User: One phenylalanine stands out on this target: a large, greasy ring near the end of a strand, with a short loop just beyond it. I want to know what a small binder needs around it. The target is a mitogen-activated protein kinase from Mucoromycota, perhaps only one domain of it.
Target sequence: MSSMSVQDAVETLSFPYYDQGLKAVAISDRDGVTLVKCLSSTASPSILEQVLPTTFAVANAQASKLGLKKNKSIVSIFGLHQVVQLDQSPLIITMVANAHANTGALLDLGNALKEITQVIVNAMQKQQAGNGGVV
Starting binder: PIEIKIGEYTLVLEPDPEFPGRARLKLKKGNKVLAQVIAEAEDVEEHFEAYVEYLKELVEFFQ

Predicted starting complex, target first:
């Protein structure tokens, strides 16, 4: 049996999009803790650090109902950036791309990444249940 | 498209031509689009002021 790590899965799904303007992908929790991140070889190593505070502000601004809008997406285009945020409670998917990147392509990648977020959530739940079950 | 002047800004709300059911809200100053957001049309309409404040924050954070 062969298995792919969550990191490897996100890298594999994201790789074809780097030529289409994708710069970075992050999967984080609601506290802003990054669980997985992938960067294009051409992206600034700090691009997520520059964008994630805004991404968190986006989630908070929309969230006079944050977490009530599961499976919703927000696309923001500003300066030289396009940011696509998907709320996959309890996780948030963030994609950073060139402003000219095809939004539909980013949304397609985001939909594929939702399945990875479900794997992460299931693994977190299994670890919690396993701890209780061992006892 | 709906245009609304708020202070020094012009807000343009329009259906997103690529994704049915989504709306595009643009924050402009003069003829320059400073930022825009694309989200579910019902959500943008229901929470319009929140989206306007969000756009202003995007511009401020990325000055």
């Amino acid at each position: 049996m062969s298995s792919m790590s969550v990191q490897d899965a996100v890298e594999t799904l994201s790789f074809p999009y780097y030529d289409q303007g994708l710069k970075a992908v992050a999967i984080s929790d609601r506290d802003g803790v990054t669980l997985v991140k992938c960067l294009s070889s051409t992206a600034s190593p700090s691009i997520l650090e520059q964008v994630l505070p805004t991404t968190f502000a986006v989630a908070n601004a929309q969230a006079s109902k944050l977490g009530l809008k599961k499976n919703k997406s927000i696309v923001s285009i500003f300066g030289l950036h396009q940011v696509v945020q998907l709320d996959q409670s309890p996780l948030i998917i963030t994609m950073v791309a060139n402003a000219h990147a095809n939004t539909g392509a980013l949304l397609d990648l985001g939909n594929a990444l939702k399945e990875i977020t479900q794997v992460i959530v299931n693994a977190m739940q299994k670890q919690q249940a396993g701890n209780g079950g061992v006892v | 498209p709906i245009e609304i002047k708020i202070g020094e800004y012009t807000l343009v709300l329009e259906p997103d031509p690529e994704f049915p059911g989504r709306a595009r809200l643009k924050l402009k100053k003069g003829n320059k689009v400073l930022a825009q957001v694309i989200a579910e049309a019902e959500d943008v309409e229901e929470h319009f002021e929140a989206y306007v404040e969000y756009l202003k924050e995007l511009v401020e954070f990325f000055q």
What does the binder put there, and how far can I trust the answer?

Expert: The ring is the target's Phe78, and the binder's Leu58 and Phe62, both on its helix, rest against it. Beside them, the binder's strand 4 runs along the target strand holding Ser73 to Phe78, with backbone hydrogen bonds from Gln36 to Ile77 and from Ile38 to Val75. As for trust, every structure and every outcome here is computed by a prediction model; no assay has measured any of it. The starting binder is the first parent, and a variant replaces it only if it is predicted to bind better.

User: Start with Glu18Ala + Tyr54Arg. Glu18, in a loop, has no steady contact with the target. Tyr54, on the helix, lies against the target's Val58 and Ser76 and hydrogen-bonds to Ser76. Which direction does binding move?

Expert: Downward, by prediction, so the parent stays. Arg54 still lies against Val58 but loses Ser76 altogether, while Ala18 touches nothing, as Glu18 did. The likely cost is the tyrosine's combination of ring and polar group, though the two substitutions are not separated.

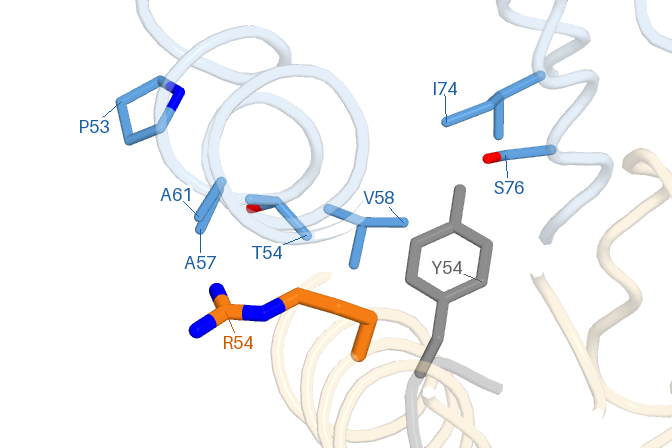
Tyr54Arg in close-up, with the old side chain gray, the new one orange, and target residues including Val58 and Ser76 blue. In every panel, a dashed line is a polar contact in that particular model; the text counts only contacts that most of the models share.

User: Next, Leu34Arg + Phe61Trp. Leu34, on strand 4, only grazes the target's Ile77, Phe78 and Gly79, and Phe61, on the helix, just reaches Thr54. I'm worried this pair might wreck binding. Should I be?

Expert: No, predicted binding is about the same, and the parent is kept. Trp61 now rests on Gln50 and Thr54, a larger footprint from a larger ring. Arg34 still only grazes Phe78 and Gly79. The added contact brings no predicted gain, and the contacts don't say why.

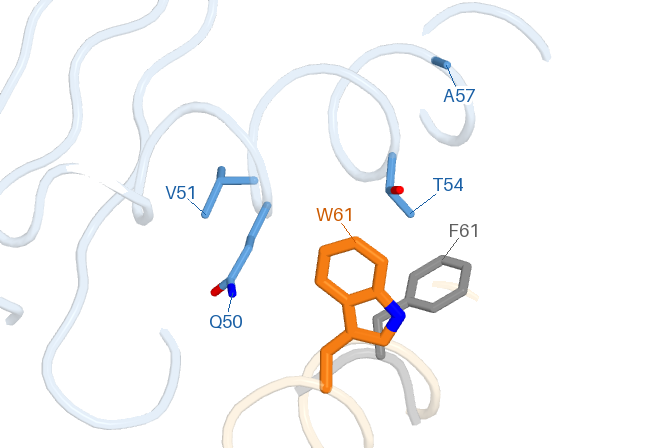
Phe61Trp in close-up, beside the target's Gln50, Val51, Thr54 and Ala57.

User: What about Gln36Ala + Tyr54Asn? Gln36 pairs with the target's Ile77 through its backbone and covers it with its side chain, and Tyr54 has the Val58 and Ser76 contacts you described. Does the variant enhance binding?

Expert: No, it is predicted to reduce binding by a large margin, and the parent stays. Ala36 keeps the backbone pairing but no longer covers Ile77. Asn54 keeps Val58 and loses Ser76. A new salt bridge from the binder's Glu42 to the target's Lys69 doesn't make up for it. Both new side chains are smaller, which probably leaves the surface less covered, but the blame can't be divided.

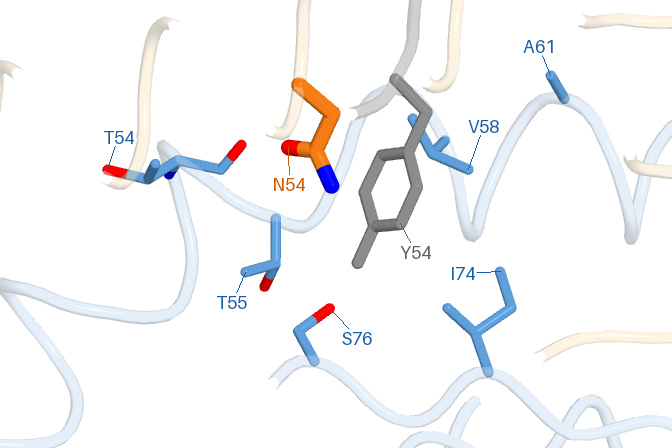
Tyr54Asn in close-up, with target residues including Thr54, Val58 and Ser76.

User: Now a single substitution, Arg22Tyr. Arg22 sits on strand 3 and hydrogen-bonds to the target's Ser73. Which direction does binding move?

Expert: Downward again in the prediction, and the parent is unchanged. Tyr22 lies against Ser73 without the hydrogen bond. Ser73 is small and polar, so a ring resting on it is probably a poor exchange for that bond.

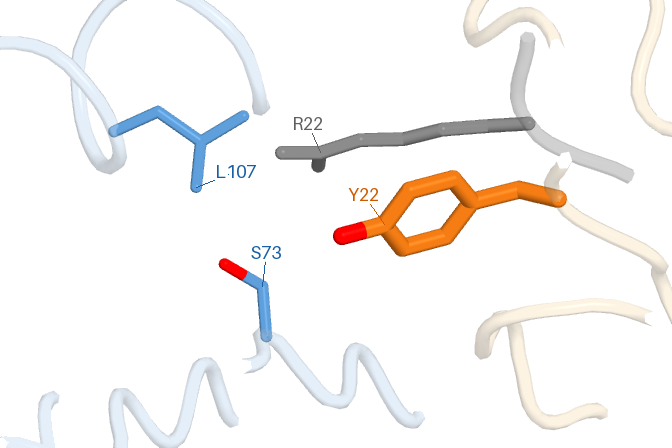
Arg22Tyr in close-up, near the target's Ser73 and Leu107.

User: Tyr54His + Phe61Leu returns to two helix positions: Tyr54 on Val58 and Ser76, Phe61 just reaching Thr54. Should I worry that it wrecks binding?

Expert: No, it is predicted to leave binding about where it was, so the parent stays. His54 keeps Val58 and the hydrogen bond to Ser76, and adds one to the backbone of Thr54. Leu61 rests on Gln50. Nearby, the binder's Glu57 takes up contact with Thr54 as Leu58 gives it up. Histidine is also a ring with polar atoms, which may be why it stands in for tyrosine here.

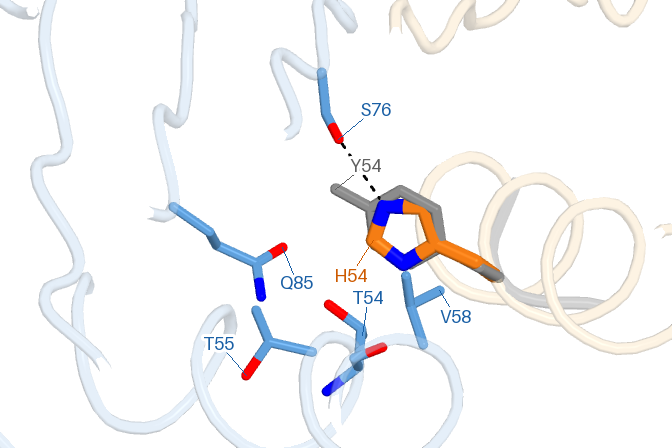
Tyr54His in close-up, the old binder laid onto the new pose, with target residues including Thr54, Val58 and Ser76.

User: Val37Phe is next. Val37, on strand 4, lightly touches the target's Ile74, Val75 and Ser76. Does the larger side chain enhance binding?

Expert: No, predicted binding falls sharply, and the parent is kept. The model doesn't settle on a placement for this variant, so there are no new contacts to interpret. Phenylalanine is much bulkier than valine, and the likely trouble is a lack of room between the two strands' side chains.

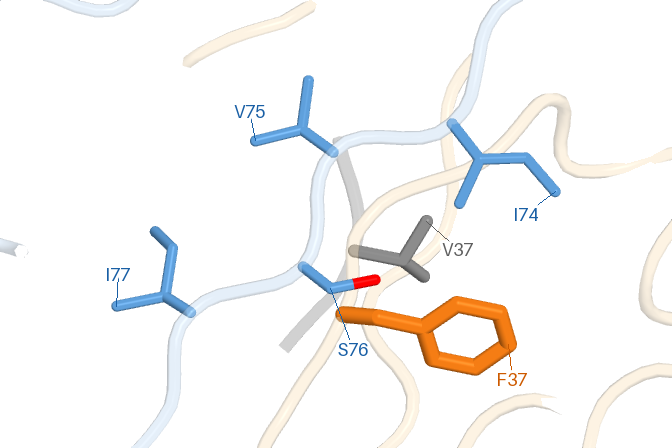
Val37Phe in close-up, with the target's Ile74, Val75, Ser76 and Ile77.

User: Then Glu40Gln + Phe62His. Glu40, on strand 4, lies along the target's Lys72. Phe62, near the end of the helix, covers Gln50, Val51, Thr54, Phe78 and His81. Which direction does binding move?

Expert: Upward, by prediction, and both substitutions carry forward into a new parent. Gln40 still lies along Lys72. His62 touches fewer residues, Val51 and Phe78, but hydrogen-bonds to the backbone of Val51. Farther along the helix, His47 now hydrogen-bonds to the backbone of Lys65, and Tyr51 to the backbone of Leu66, which it also leans on. The added polar contacts may outweigh the lost greasy ones, but the gain belongs to the pair.

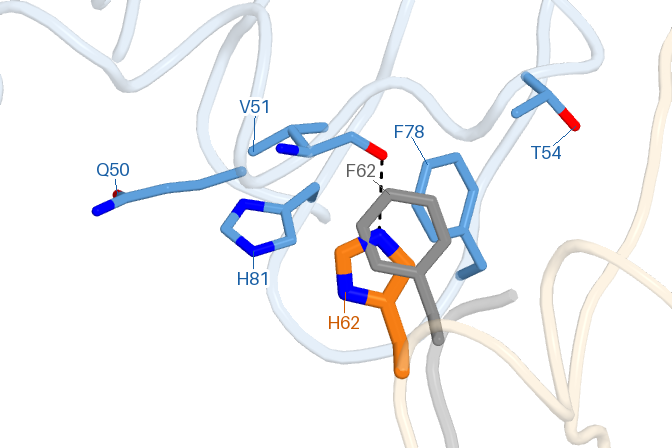
Phe62His in close-up, with the target's Gln50, Val51, Thr54, Phe78 and His81.

User: On that parent, try Gln36Val. Gln36 still pairs with Ile77 through its backbone and covers it with its side chain. Should I be worried?

Expert: No, binding is predicted to stay about level, and the parent doesn't change. Val36 keeps the backbone pairing but not the side-chain cover, and the binder's Phe61 loses its contacts with Val51 and Pro53. The backbone pairing, which survives, may be what matters most at this position.

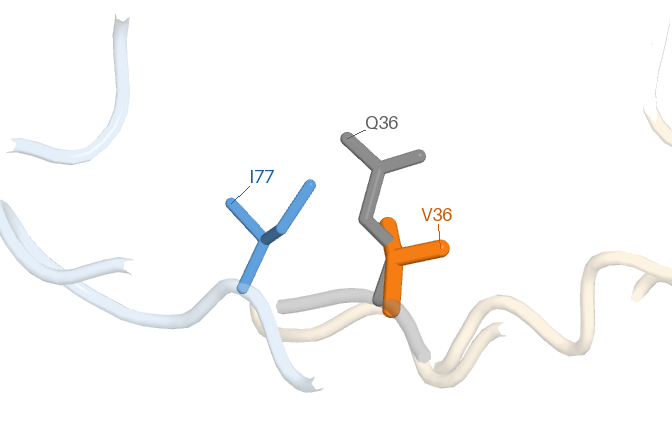
Gln36Val in close-up, beside the target's Ile77.

User: Glu42Asp + His47Asn, both on the helix. Glu42 has no steady contact. His47 hydrogen-bonds to the backbone of the target's Lys65 and rests on Lys65 and Leu66. Does this enhance binding?

Expert: Yes, binding is predicted to improve, and both substitutions join the parent. Asp42 now rests against Lys69, and Asn47 hydrogen-bonds to Lys65. His62 gains a hydrogen bond and packing with Thr54, while Tyr51 gives up Leu66 and Phe61 gives up Gln50. An acid beside a lysine is a sensible match of charge, but nothing here shows which of the two substitutions helps.

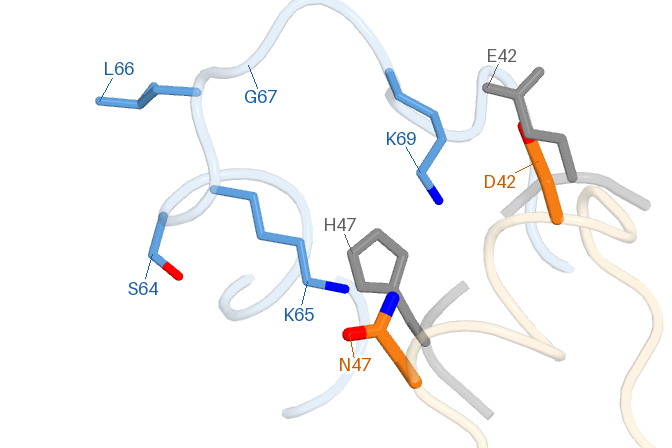
His47Asn and Glu42Asp in close-up, with the target's Ser64, Lys65, Leu66, Gly67 and Lys69.

User: Asp43Met removes a charge. In this parent Asp43, on the helix, forms a salt bridge with the target's Lys65. Which direction does binding move?

Expert: Upward in the prediction, and Met43 is carried forward. It gives up the salt bridge and lies across Gly67, Lys70 and Asn71. Tyr51 recovers its hydrogen bond to the backbone of Leu66 and its packing there. Tyr54 shifts from Thr55 and Val58 to Thr54, and Leu58 leaves Thr54. This is a single substitution, so the predicted gain is its own, and the likely reason is that a long nonpolar side chain covers more of this surface than a short acid.

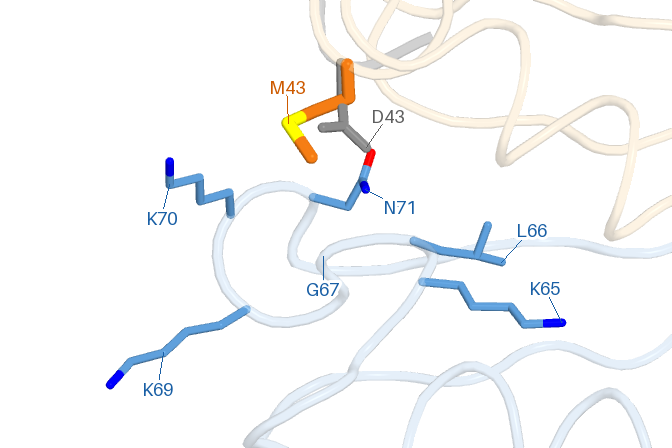
Asp43Met in close-up, with target residues including Lys65, Gly67, Lys70 and Asn71.

User: With Met43 in place, consider Ile38Tyr + Ala50Arg. Ile38 pairs with the target's Val75 through its backbone and rests on it, and Ala50, on the helix, skims Lys65 and Leu66. Should I worry?

Expert: Yes, binding is predicted to worsen greatly, and the parent stays. The model finds no dependable placement, so the new contacts can't be read. Both side chains are much larger than the ones they replace, and Arg50 would also bring positive charge near Lys65. Either could be the problem.

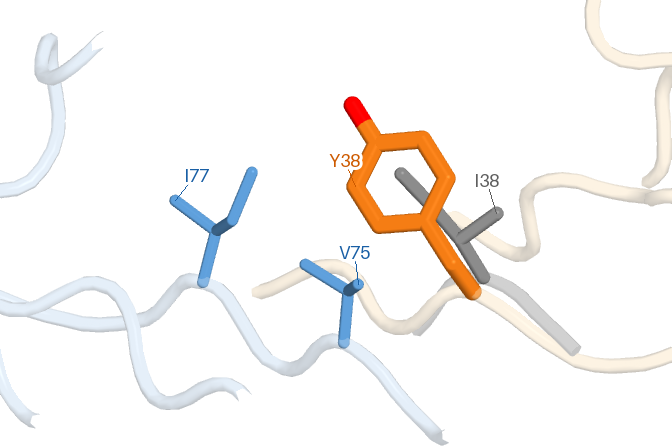
Ile38Tyr in close-up, the variant laid onto the earlier design's pose, with the target's Val75 and Ile77.

User: Ala39Gly is about as small as a substitution gets. Ala39, on strand 4, lightly touches the target's Asn71 and Ile74. Does losing one methyl group enhance binding?

Expert: No, it is predicted to reduce binding by a large margin, so Ala39 remains. Gly39 still skims Asn71 but no longer reaches Ile74. Phe61 gains Val51 and Leu52, and His62 gains Val51, without rescuing the result. Glycine is more flexible and may loosen the strand, since the lost contact looks too small to explain the drop.

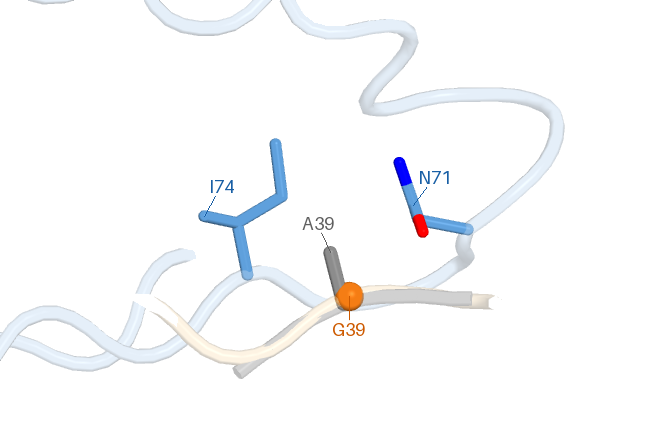
Ala39Gly in close-up, beside the target's Asn71 and Ile74.

User: Gln40Asn + Met43Val shortens two side chains. Gln40 hydrogen-bonds to the target's Asn71 through its backbone and rests on it, and Met43 covers Gly67, Lys70 and Asn71. Which direction does binding move?

Expert: Downward, by prediction, and the parent is kept. Asn40 and Val43 touch the same residues as before. Phe61 gains Val51, while Tyr54 loses Thr54 and Ala57. Shorter side chains may simply cover less, but the contact pattern hardly accounts for the result, and the pair isn't separated.

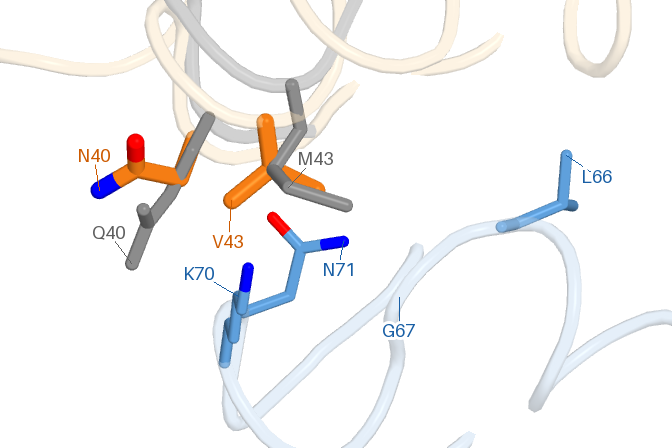
Met43Val and Gln40Asn in close-up, with the target's Leu66, Gly67, Lys70 and Asn71.

User: Gln36Trp + Leu58Tyr goes the other way, toward bulk. Gln36 pairs with and covers Ile77, and Leu58 rests on Phe78. Should I be worried about this one?

Expert: Yes, a large loss of binding is predicted, and the parent stays. The model again can't place the variant reliably, so it offers no contacts to compare. Two large rings entering an already packed interface may be too much, though either one alone might be responsible.

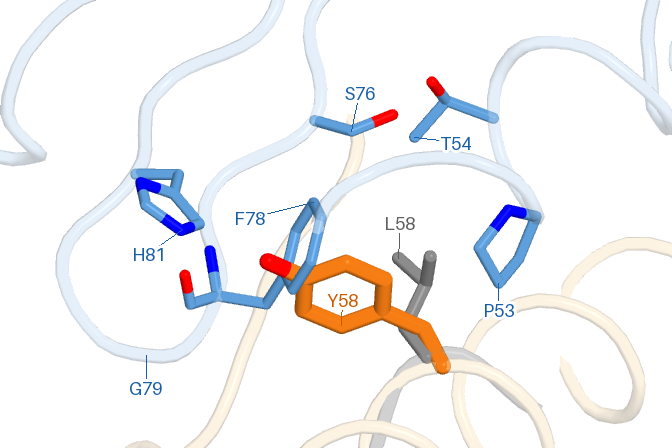
Leu58Tyr in close-up, the variant laid onto the earlier design's pose, with target residues including Thr54, Ser76 and Phe78.

User: Ile38Leu barely changes the chemistry. Ile38 still pairs with Val75 and rests on it. Does leucine enhance binding?

Expert: No, predicted binding drops by a wide margin, and Ile38 stays. Leu38 keeps both the backbone pairing and the contact with Val75. Phe61 gains Val51 and Tyr54 loses Ala57. The contacts don't explain so large a drop. Size and polarity are nearly unchanged, so the shape of the side chain may be what counts.

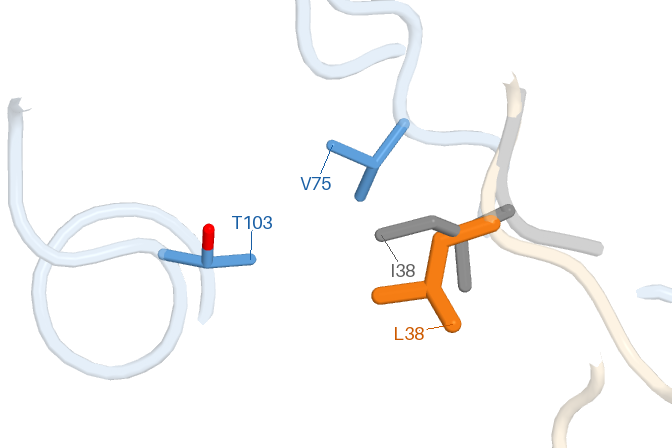
Ile38Leu in close-up, with the target's Val75 and Thr103.

User: Arg22Tyr again, now on the improved parent, where Arg22 hydrogen-bonds to both the backbone and the side chain of Ser73. Which direction does binding move this time?

Expert: Downward, as predicted on the starting binder, and the parent keeps Arg22. Tyr22 holds a hydrogen bond to Ser73 but loses the one to its backbone, and Tyr54 loses Thr54 and Ala57. Arginine's several polar groups probably serve this spot better than tyrosine's single one.

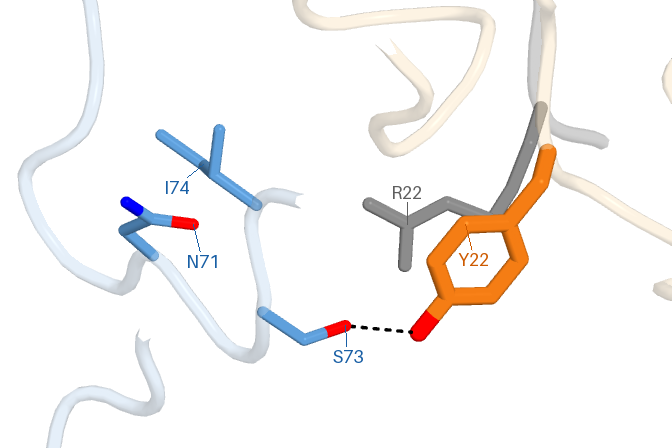
Arg22Tyr on the improved parent in close-up, with the target's Asn71, Ser73 and Ile74.

User: Tyr51Phe + Leu58Val. Tyr51 hydrogen-bonds to the backbone of Leu66 and to Asn71, and rests on Leu66. Leu58 rests on Phe78. Should I worry about this pair?

Expert: Yes, binding is predicted to fall a long way, and the parent is retained. Phe51 has no hydroxyl, loses both hydrogen bonds, and turns to Gln62 and Ile74. Val58 keeps Phe78 and adds Thr54. Asp42 gains a salt bridge with Lys72, and Tyr54 trades Ala57 and Leu66 for Val58. The missing hydroxyl is a likely cause, but Leu58Val may contribute.

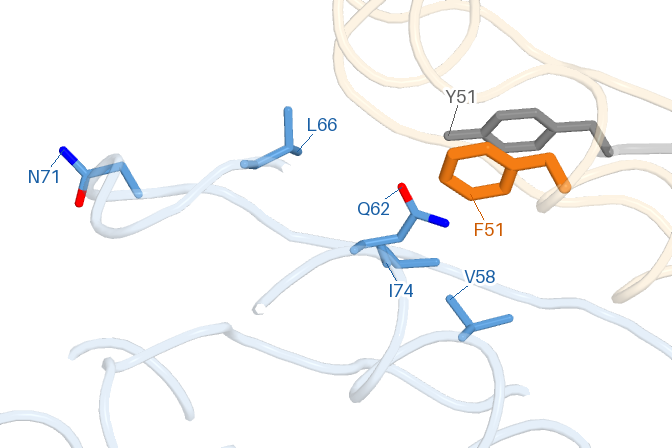
Tyr51Phe in close-up, with the target's Val58, Gln62, Leu66, Asn71 and Ile74.

User: So which design comes out best, and how does it compare with the start?

Expert: The best is the parent carrying Glu40Gln, Glu42Asp, Asp43Met, His47Asn and Phe62His, predicted to bind far better than the starting binder.
Final binder: PIEIKIGEYTLVLEPDPEFPGRARLKLKKGNKVLAQVIAQADMVEENFEAYVEYLKELVEFHQ

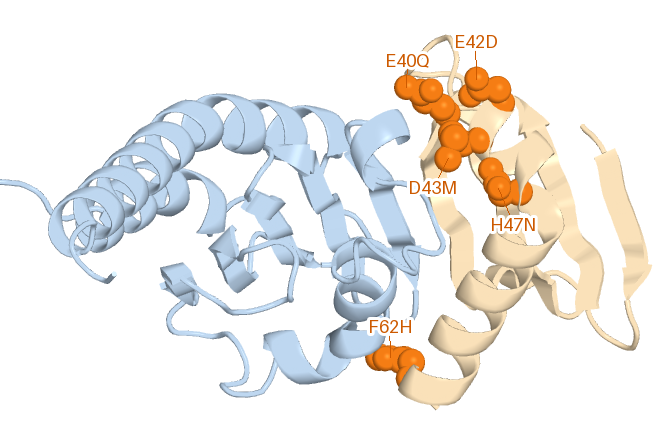
The whole final complex, with the target pale blue, the binder pale orange, and the side chains that differ from the start shown as orange spheres.

User: What does this target want from a binder, then?

Expert: First, a well-fitted strand alongside its own strand from Ser73 to Phe78. The predictions favor Ile38 against Val75, where even leucine costs a lot. They favor keeping Val37 and Ala39 too: phenylalanine at 37 and glycine at 39 both do badly. Position 36 is more forgiving, since its backbone does the pairing and valine is tolerated. Alanine and tryptophan there appear only in poor pairs, so they remain doubtful. At 22, keep arginine for Ser73, because tyrosine is predicted to be worse on both parents.

On the helix, position 43 wants a long nonpolar side chain over Gly67, Lys70 and Asn71. Methionine beats aspartate there, and valine does worse in a pair with Gln40Asn. Position 54 seems to want a ring with a polar group near Ser76: tyrosine works and histidine is tolerated, while arginine and asparagine appear in losing pairs. Tyrosine at 51, for Leu66 and Asn71, and leucine at 58, for Phe78, look worth keeping, though they were tested only alongside other substitutions. Position 61 seems to accept phenylalanine, tryptophan or leucine.

Gln40 with His62, and Asp42 with Asn47, are favored as pairs, with the credit unassigned. Above all, avoid added bulk in the central strand and the loss of polar groups that reach Ser73, Ser76 or Leu66. A contact that looks unchanged is no guarantee either, as Ile38Leu shows.